Mutations in a nanobody designed against a Streptomyces NUDIX domain-containing protein

The nanobody covers a surface of its target, a NUDIX domain-containing protein from Streptomyces, that is formed mainly by beta strands and adjoining loops and mixes hydrophobic side chains with basic ones. All structures and binding effects described here are computed, and none has been measured.

Target sequence: MIECVRAVLLTPAGRLLLIRRTWPGATPYRVFPGGHVEPDDPGLRAALVREIREETGAEPQITGLLHVLADAHQRQYFYLARIRSWSRRTAPVRSSPTRTAASTGSRKSR

Starting nanobody sequence: QVQLVESGGGLVQAGGSLRLSCGASGTTSNIFLVGWYRQASGKQRELVASIDALSYANYADSVKGRFTISRDNAKNTVYLQMNSLKPEDTAVYYCKAEAVGTVGAEDYWGQGTQVTVSS

In silico complex, binder last:
């Protein structure tokens, strides 16, 4: 069972911030910021703060757990969170050489 | 998986009030944001107000102080109280729910309800 944390990340204007994924030759898509919980993380909230910093360069204000999705492979914890500011240039580096590289940018959802 | 039904629209004199309701049914536990949008004839749909799952609300500048969004979790209903209505508020008002989907966010829209403000 893999554990993941995800943020429903809202701006001060109440817009949803998603991570836009782009791949060579593929249609861009948008995902909730987040990722796997790592063994060194002190807890789920800490894991989420780490992931959001890596993806946006900003510190989220987590308000609470919204929803849990679980299937045979993973358990995903979705937290409602606010963010005051973020950098458009703060994005995860492209994936390892063993997979298609992607560029990531922050984008508000209306 | 989510169905939205708006009600409460109609004809009202300038300065009057209306309350719109957006009732949600189906799988509602994953909804994180509900918004009211409006579209006047010949114009683009615009956000009017939104409220998140923890009741934090946001408003367009054009309606601040006049409109109030609220929610009743027991009824799975979001309300838009519209006071001090002006002719420029005339539009079809749409409810939108945003929910956590399997891959990303999923959007659900209601059918719309007409609000007409006469002078």

Residues are numbered sequentially along each chain, and both chains have a Phe32. In the starting binder's first antigen-binding loop, CDR1, Asn30 rests against target His67, and Phe32 against target Val8, Leu16 and Phe32. In CDR2, Asp52 contacts target Leu10 and forms a salt bridge with target Arg82, Tyr56 lies against the same arginine, and Leu54 meets target Thr63 and Leu80. In CDR3, Val100 contacts target Phe32 and Phe78, and Ala105 contacts target Phe32. Each trial mutates the best binder so far, called the reference, and is compared with it. Mutations are carried forward only when they improve the prediction.

In trial 1, Ser29Tyr + Asn30Glu + Phe32Asn in CDR1 reduces predicted binding. The original residues face target Leu66, His67 and the hydrophobic patch around Val8, but the variant cannot be placed reliably. Exchanging an aromatic ring for a small polar amide is a plausible cause, although the mutations are not separated.

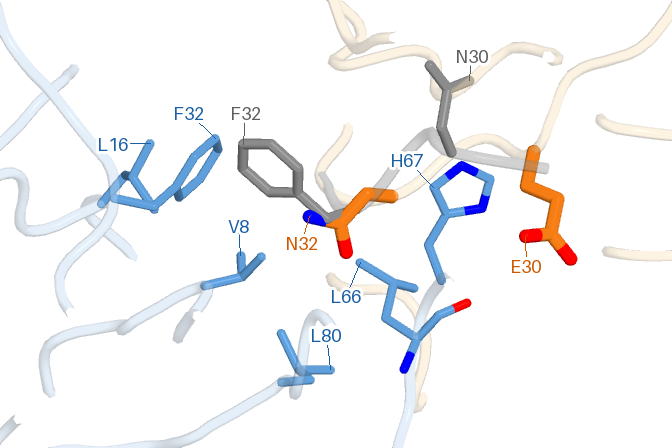
Phe32Asn and Asn30Glu, laid onto the reference pose, are shown near target Val8, Leu16 and His67, with old side chains gray, new ones orange and target residues blue. Each close-up shows one of several predicted models, with close polar atoms joined by dashes; the text goes by what most predictions agree on, which may be fewer bonds.

Trial 2 makes Asn58Gly in CDR2, and the modelled interaction gets weaker. Asn58 only grazes target Ala13 and Gly14, and the variant has no dependable pose. So light a contact hardly explains the loss; glycine may instead loosen the binder's backbone.

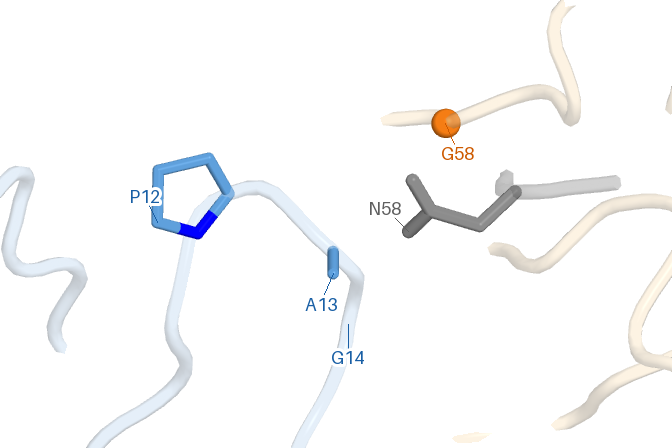
Asn58Gly is shown beside target Pro12, Ala13 and Gly14.

With Leu33Glu in trial 3, predicted binding is essentially unchanged. Either side chain at this CDR1 position just brushes target Gly14, which may be why a charge is tolerated. The starting design remains the reference.

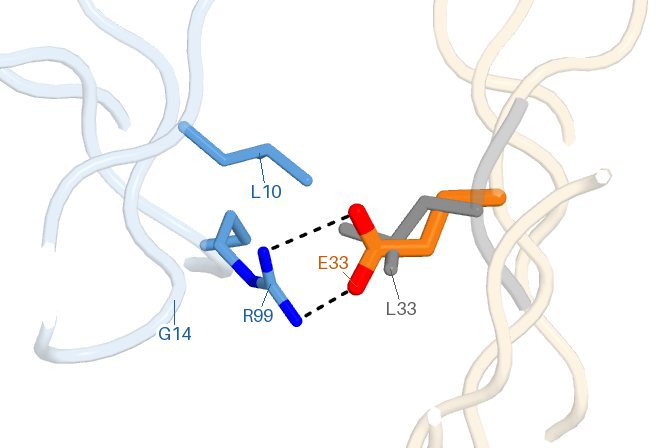
Leu33Glu is shown with target Leu10, Gly14 and Arg99.

Trial 4 combines Asn58Leu + Gly104Asp, and predicted binding is improved. Leu58 settles against target Ala13, which the asparagine only grazed. In CDR3, Asp104 forms a salt bridge with target Arg30, where glycine had no side chain to offer. Either gain could outweigh the packing lost between binder Phe32 and target Phe32. Both mutations enter the reference.

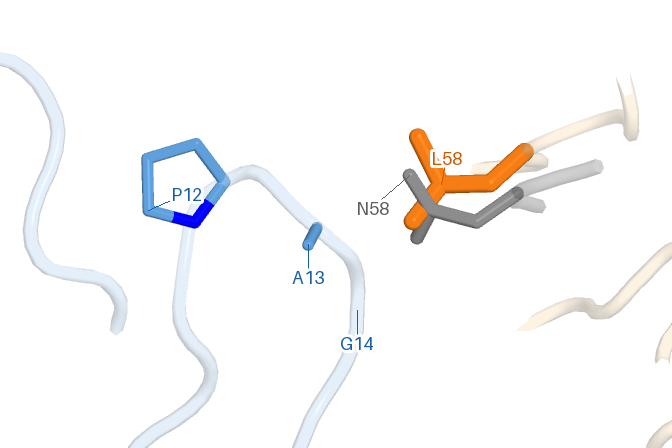
Asn58Leu is shown beside target Pro12, Ala13 and Gly14.

In trial 5, Leu54Ala makes predicted binding much stronger. The leucine pressed against target Thr63 and Leu80, whereas alanine scarcely reaches them, and elsewhere binder Asp104 now packs against target Arg30. Less contact is better here, perhaps because the bulky side chain kept the binder from seating well. Ala54 is carried forward.

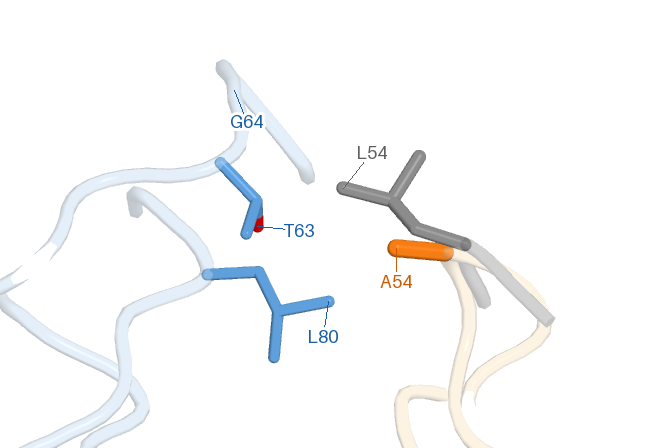
Leu54Ala is shown with target Thr63, Gly64 and Leu80.

Ala105Ser, in trial 6, is predicted to be harmless but brings no gain. In the reference, this CDR3 alanine only skims target Leu16, Phe32 and Arg99, and serine keeps the light contacts with Leu16 and Phe32. There seems to be room for a hydroxyl, but Ala105 stays.

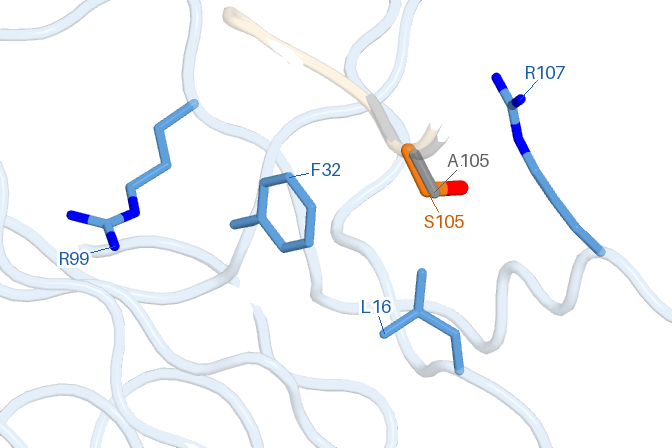
Ala105Ser is shown with target Leu16, Phe32 and Arg99.

Trial 7 introduces Phe32Leu + Asp107Tyr, and predicted binding is greatly reduced. In the reference, binder Phe32 lies against target Val8, Leu16 and Leu66, and Asp107 of CDR3 forms a salt bridge with target Arg99. The variant gives up both the phenyl ring and the charge, and its placement is too uncertain to show which loss matters.

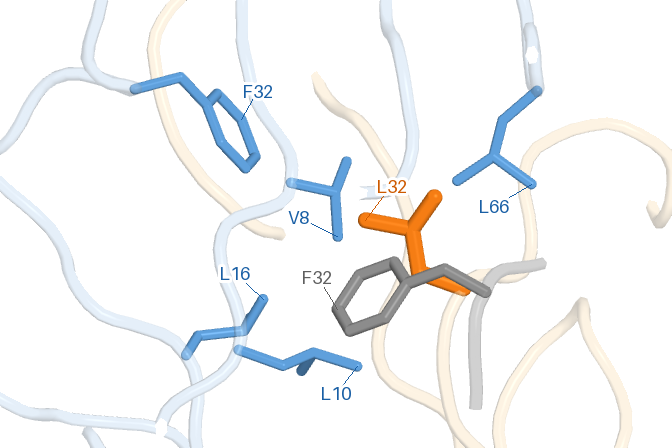
Phe32Leu is shown among target Val8, Leu16, Phe32 and Leu66.

In trial 8, the Leu58Met + Glu106Tyr variant is expected to be a weaker binder. Met58 keeps the contact with target Ala13 and extends to Pro12. In CDR3, Tyr106 finds no lasting partner where glutamate had grazed target Arg99, and Asp104 stops packing against target Arg30. Any benefit from methionine's longer reach appears to be outweighed.

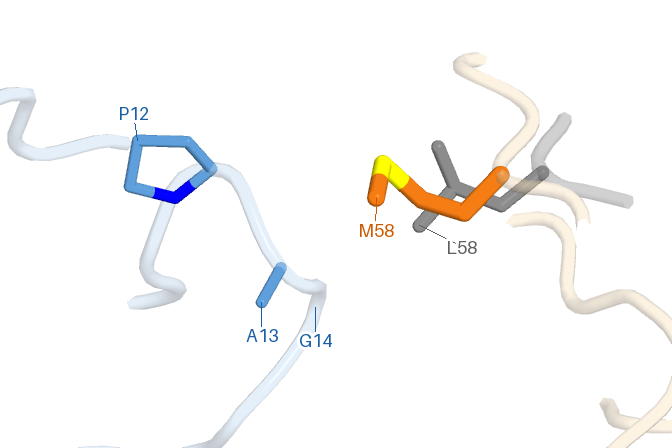
Leu58Met is shown beside target Pro12, Ala13 and Gly14.

Trial 9 pairs Ala54Leu + Tyr56Trp, and the modelled interaction gets much weaker. Leu54 presses on target Thr63, Gly64 and Leu80, while Trp56 reaches target Gln61 and Thr63 as well as the tyrosine's partner, Arg82. Binder Leu33 takes over from Asp52 against target Leu10. Restoring the leucine probably contributes, given trial 5, but the tryptophan's own effect is unknown.

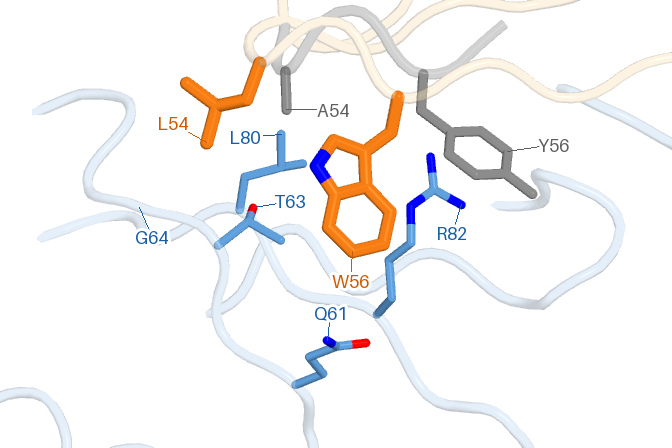
Ala54Leu and Tyr56Trp are shown with target Gln61, Thr63, Leu80 and Arg82.

Leu33Gly + Val103Ile, in trial 10, is predicted to be very harmful. Gly33 loses the slight contact with target Gly14. In CDR3, Val103 brushed target Arg30, Val31 and Phe32, whereas isoleucine brushes only Phe32, and the binder shifts. These marginal contacts explain little; glycine might unsettle CDR1 next to the binder's Phe32.

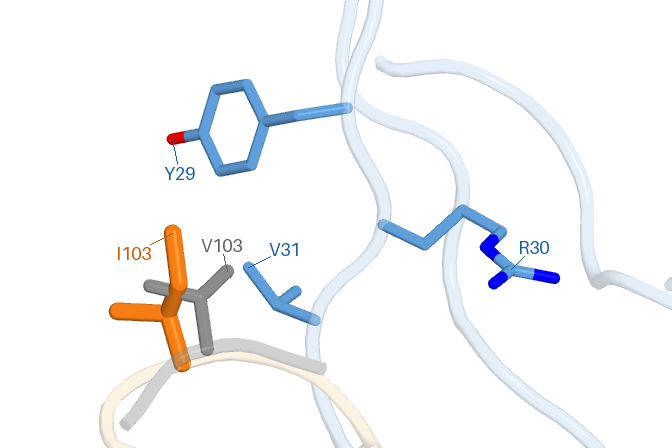
Val103Ile is shown with target Tyr29, Arg30 and Val31.

In trial 11, Ala54Asn + Gly101Met + Ala105Phe makes predicted binding much weaker. The original residues lie in light contact with the target, Ala54 near its Thr63, Gly101 near its Phe78 and Ala105 near its Leu16. All become larger, so crowding is possible, but no trustworthy pose is available to confirm it.

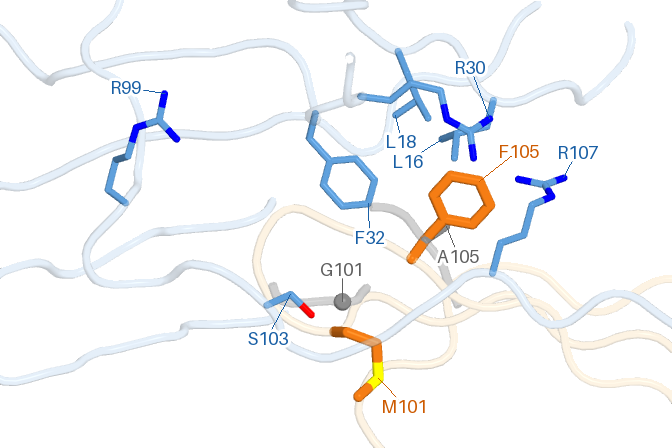
Ala105Phe and Gly101Met are shown with target Leu16, Leu18, Arg30 and Phe32.

Trial 12 makes Asp52Asn alone, and predicted binding is sharply reduced. Asparagine still touches target Leu10 but loses the salt bridge with Arg82 and the packing against Leu80. Packing also lapses between binder Phe32 and target Leu66, and between binder Asp104 and target Arg30. Because the amide is nearly the size of the carboxylate, the result points to the negative charge as the important feature.

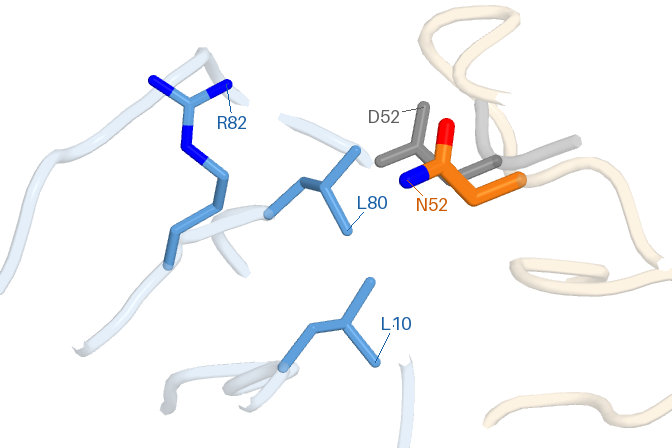
Asp52Asn is shown with target Leu10, Leu80 and Arg82.

With Ala53Thr + Asp104Trp in trial 13, the modelled interaction gets far weaker. Thr53 in CDR2 lies against target Leu66, which alanine only skimmed. Trp104 still rests on target Arg30 but cannot form the aspartate's salt bridge. The binder shifts, and its Asp52 no longer packs against target Leu10. Lost charge pairing, added bulk or both may be responsible.

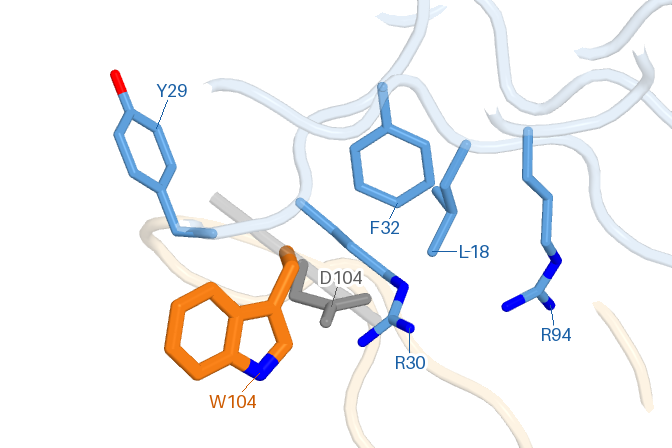
Asp104Trp is shown with target Leu18, Arg30 and Phe32.

In trial 14, Asn30Ile is predicted to be harmful. Both side chains rest against target His67, but in the variant binder Phe32 loses its packing against target Leu66. A polar amide may suit the histidine better than a branched hydrocarbon, which cannot form hydrogen bonds.

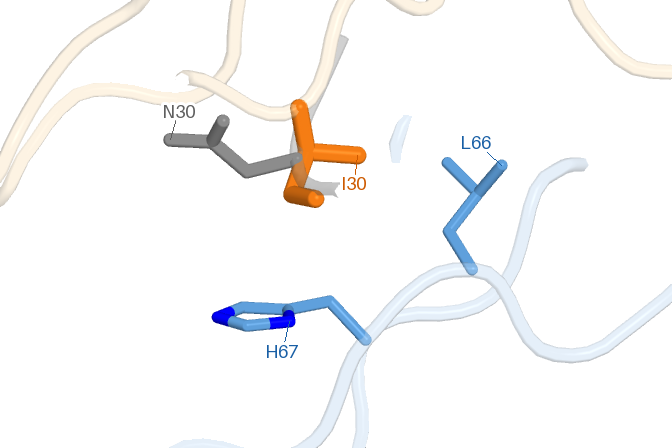
Asn30Ile is shown beside target Leu66 and His67.

Trial 15 combines Phe32Leu + Leu33Glu, and predicted binding is much weaker. The ring that covered target Val8, Leu16 and Leu66 is gone, and no reliable pose emerges. Leu33Glu, near target Gly14, was tolerated alone in the starting design, while both variants containing Phe32Leu fare very poorly. Suspicion therefore falls on losing the ring, although that mutation is not tested alone.

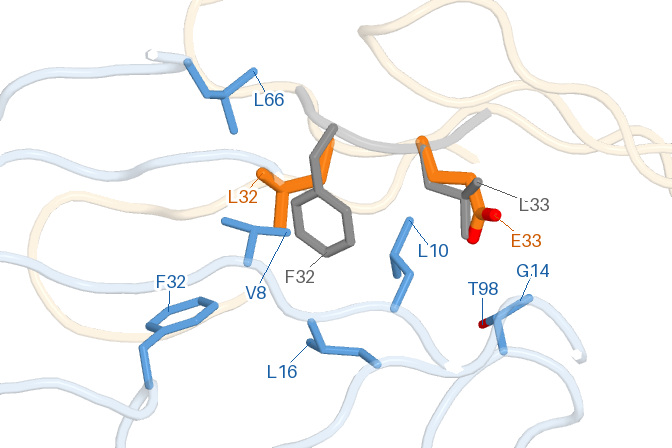
Phe32Leu and Leu33Glu, laid onto the reference pose, are shown with target Val8, Gly14, Leu16 and Leu66.

Ala54Ser + Asp107Glu, in trial 16, leaves predicted binding about the same and is not kept. Serine, like alanine, is small and only brushes target Thr63 and Leu80. Glu107 gives up the salt bridge with target Arg99 for a glancing contact with Thr98, which suggests that this bridge is dispensable.

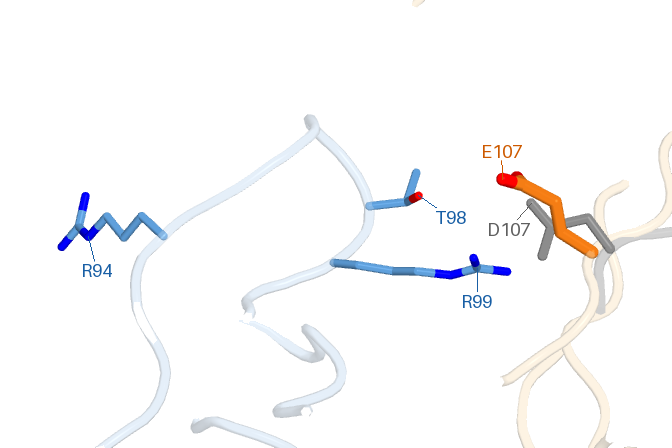
Asp107Glu is shown with target Arg94, Thr98 and Arg99.

Trial 17 introduces Val100Ile + Gly101Arg + Thr102Gly in CDR3, and predicted binding is stronger. Ile100 keeps the valine's contacts with target Phe32 and Phe78 and adds Val8, Leu66 and His67. Arg101 has no stable partner. Gly102, replacing a threonine that grazed target Leu69 and Gln76, takes over Gly101's light contacts with target Phe32, Leu69 and Phe78.

The binder shifts, so that its Val103 forms a backbone-to-backbone hydrogen bond with target Phe32 and its Ala105 packs against that residue. In exchange, binder Asn30 and Phe32 lose their packing against target His67 and Leu66, respectively. Fuller hydrophobic coverage and a reseated loop plausibly explain the gain, but no single mutation can be credited. All three enter the reference.

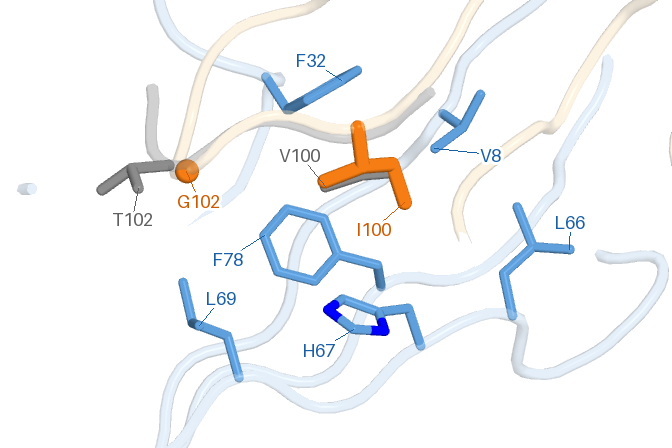
Val100Ile and Thr102Gly are shown with target Val8, Phe32, Leu66, His67, Leu69 and Phe78.

In trial 18, the Leu33Tyr + Ala54Pro variant is expected to be a much weaker binder. In the new reference, Leu33 sits against target Leu10 and Ala54 against target Thr63. Tyr33 holds no steady contact, Pro54 adds target Leu80, and the pose moves. The tyrosine may fit poorly, or proline may strain the CDR2 backbone.

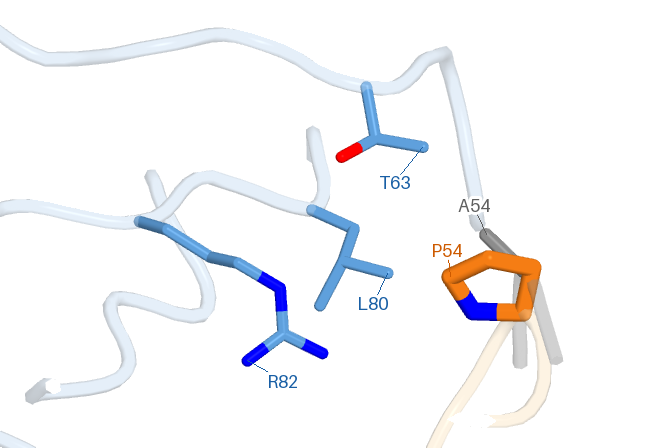
Ala54Pro is shown with target Thr63, Leu80 and Arg82.

Trial 19 makes Gly102Ala + Asp104Leu, and predicted binding is reduced. Ala102 keeps the glycine's light contacts, whereas Leu104 leaves target Arg30 for Val31. The binder shifts, and its Asn30 again packs against target His67. Loss of the salt bridge is a likely cause, consistent with trial 13, though it is not isolated.

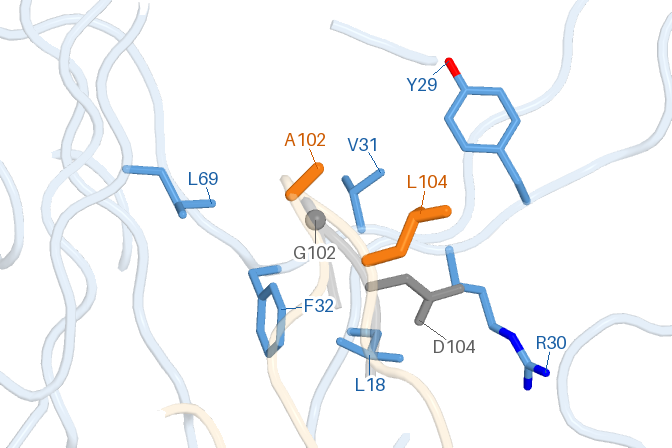
Asp104Leu and Gly102Ala are shown with target Arg30, Val31, Phe32 and Leu69.

The best design overall comes from trial 17 and carries Leu54Ala + Asn58Leu + Val100Ile + Gly101Arg + Thr102Gly + Gly104Asp. Its predicted binding is much stronger than that of the starting nanobody, and its interface is modelled with confidence.

Final nanobody sequence: QVQLVESGGGLVQAGGSLRLSCGASGTTSNIFLVGWYRQASGKQRELVASIDAASYALYADSVKGRFTISRDNAKNTVYLQMNSLKPEDTAVYYCKAEAIRGVDAEDYWGQGTQVTVSS

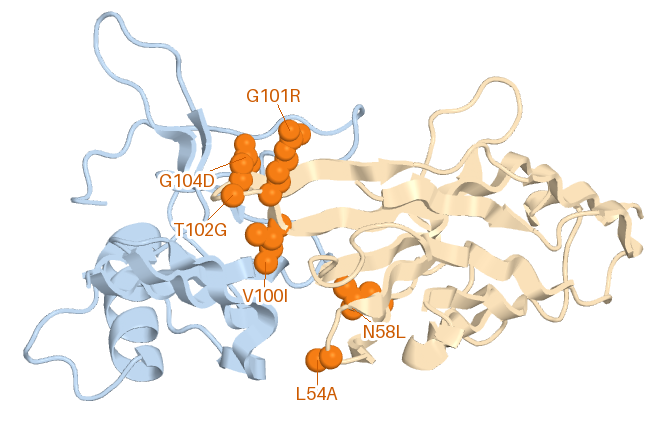
The whole final complex is shown with the target pale blue, the binder pale orange and the side chains that differ from the start as orange spheres.

Against this target, the predictions favor hydrophobic coverage of the strands together with acidic partners for the arginines there. Binder Phe32 supplies an aromatic ring against target Val8, Leu16 and Phe32, and Ile100 supplies a branched aliphatic side chain reaching target Leu66 and Phe78. Nearby, the backbone of binder Val103 pairs with that of target Phe32. A carboxylate at binder position 52, facing target Arg82 alongside binder Tyr56, has direct support from a single mutation. Another at position 104, facing target Arg30, is supported only by combined mutations.

Elsewhere in the binder, the predictions favor a small residue such as alanine at position 54, and asparagine at position 30, which hydrogen-bonds to target His67 in the final model. Leucines at positions 33 and 58 meet target Leu10 and Ala13, though their separate contributions are uncertain. The changes to avoid are neutralizing Asp52, restoring bulk at position 54, and placing isoleucine at position 30 or glycine at position 58. Replacing the binder's Phe32 or Asp104 is probably harmful too. Added contact alone is a poor guide, since several larger side chains touch more of the target in designs predicted to bind less well.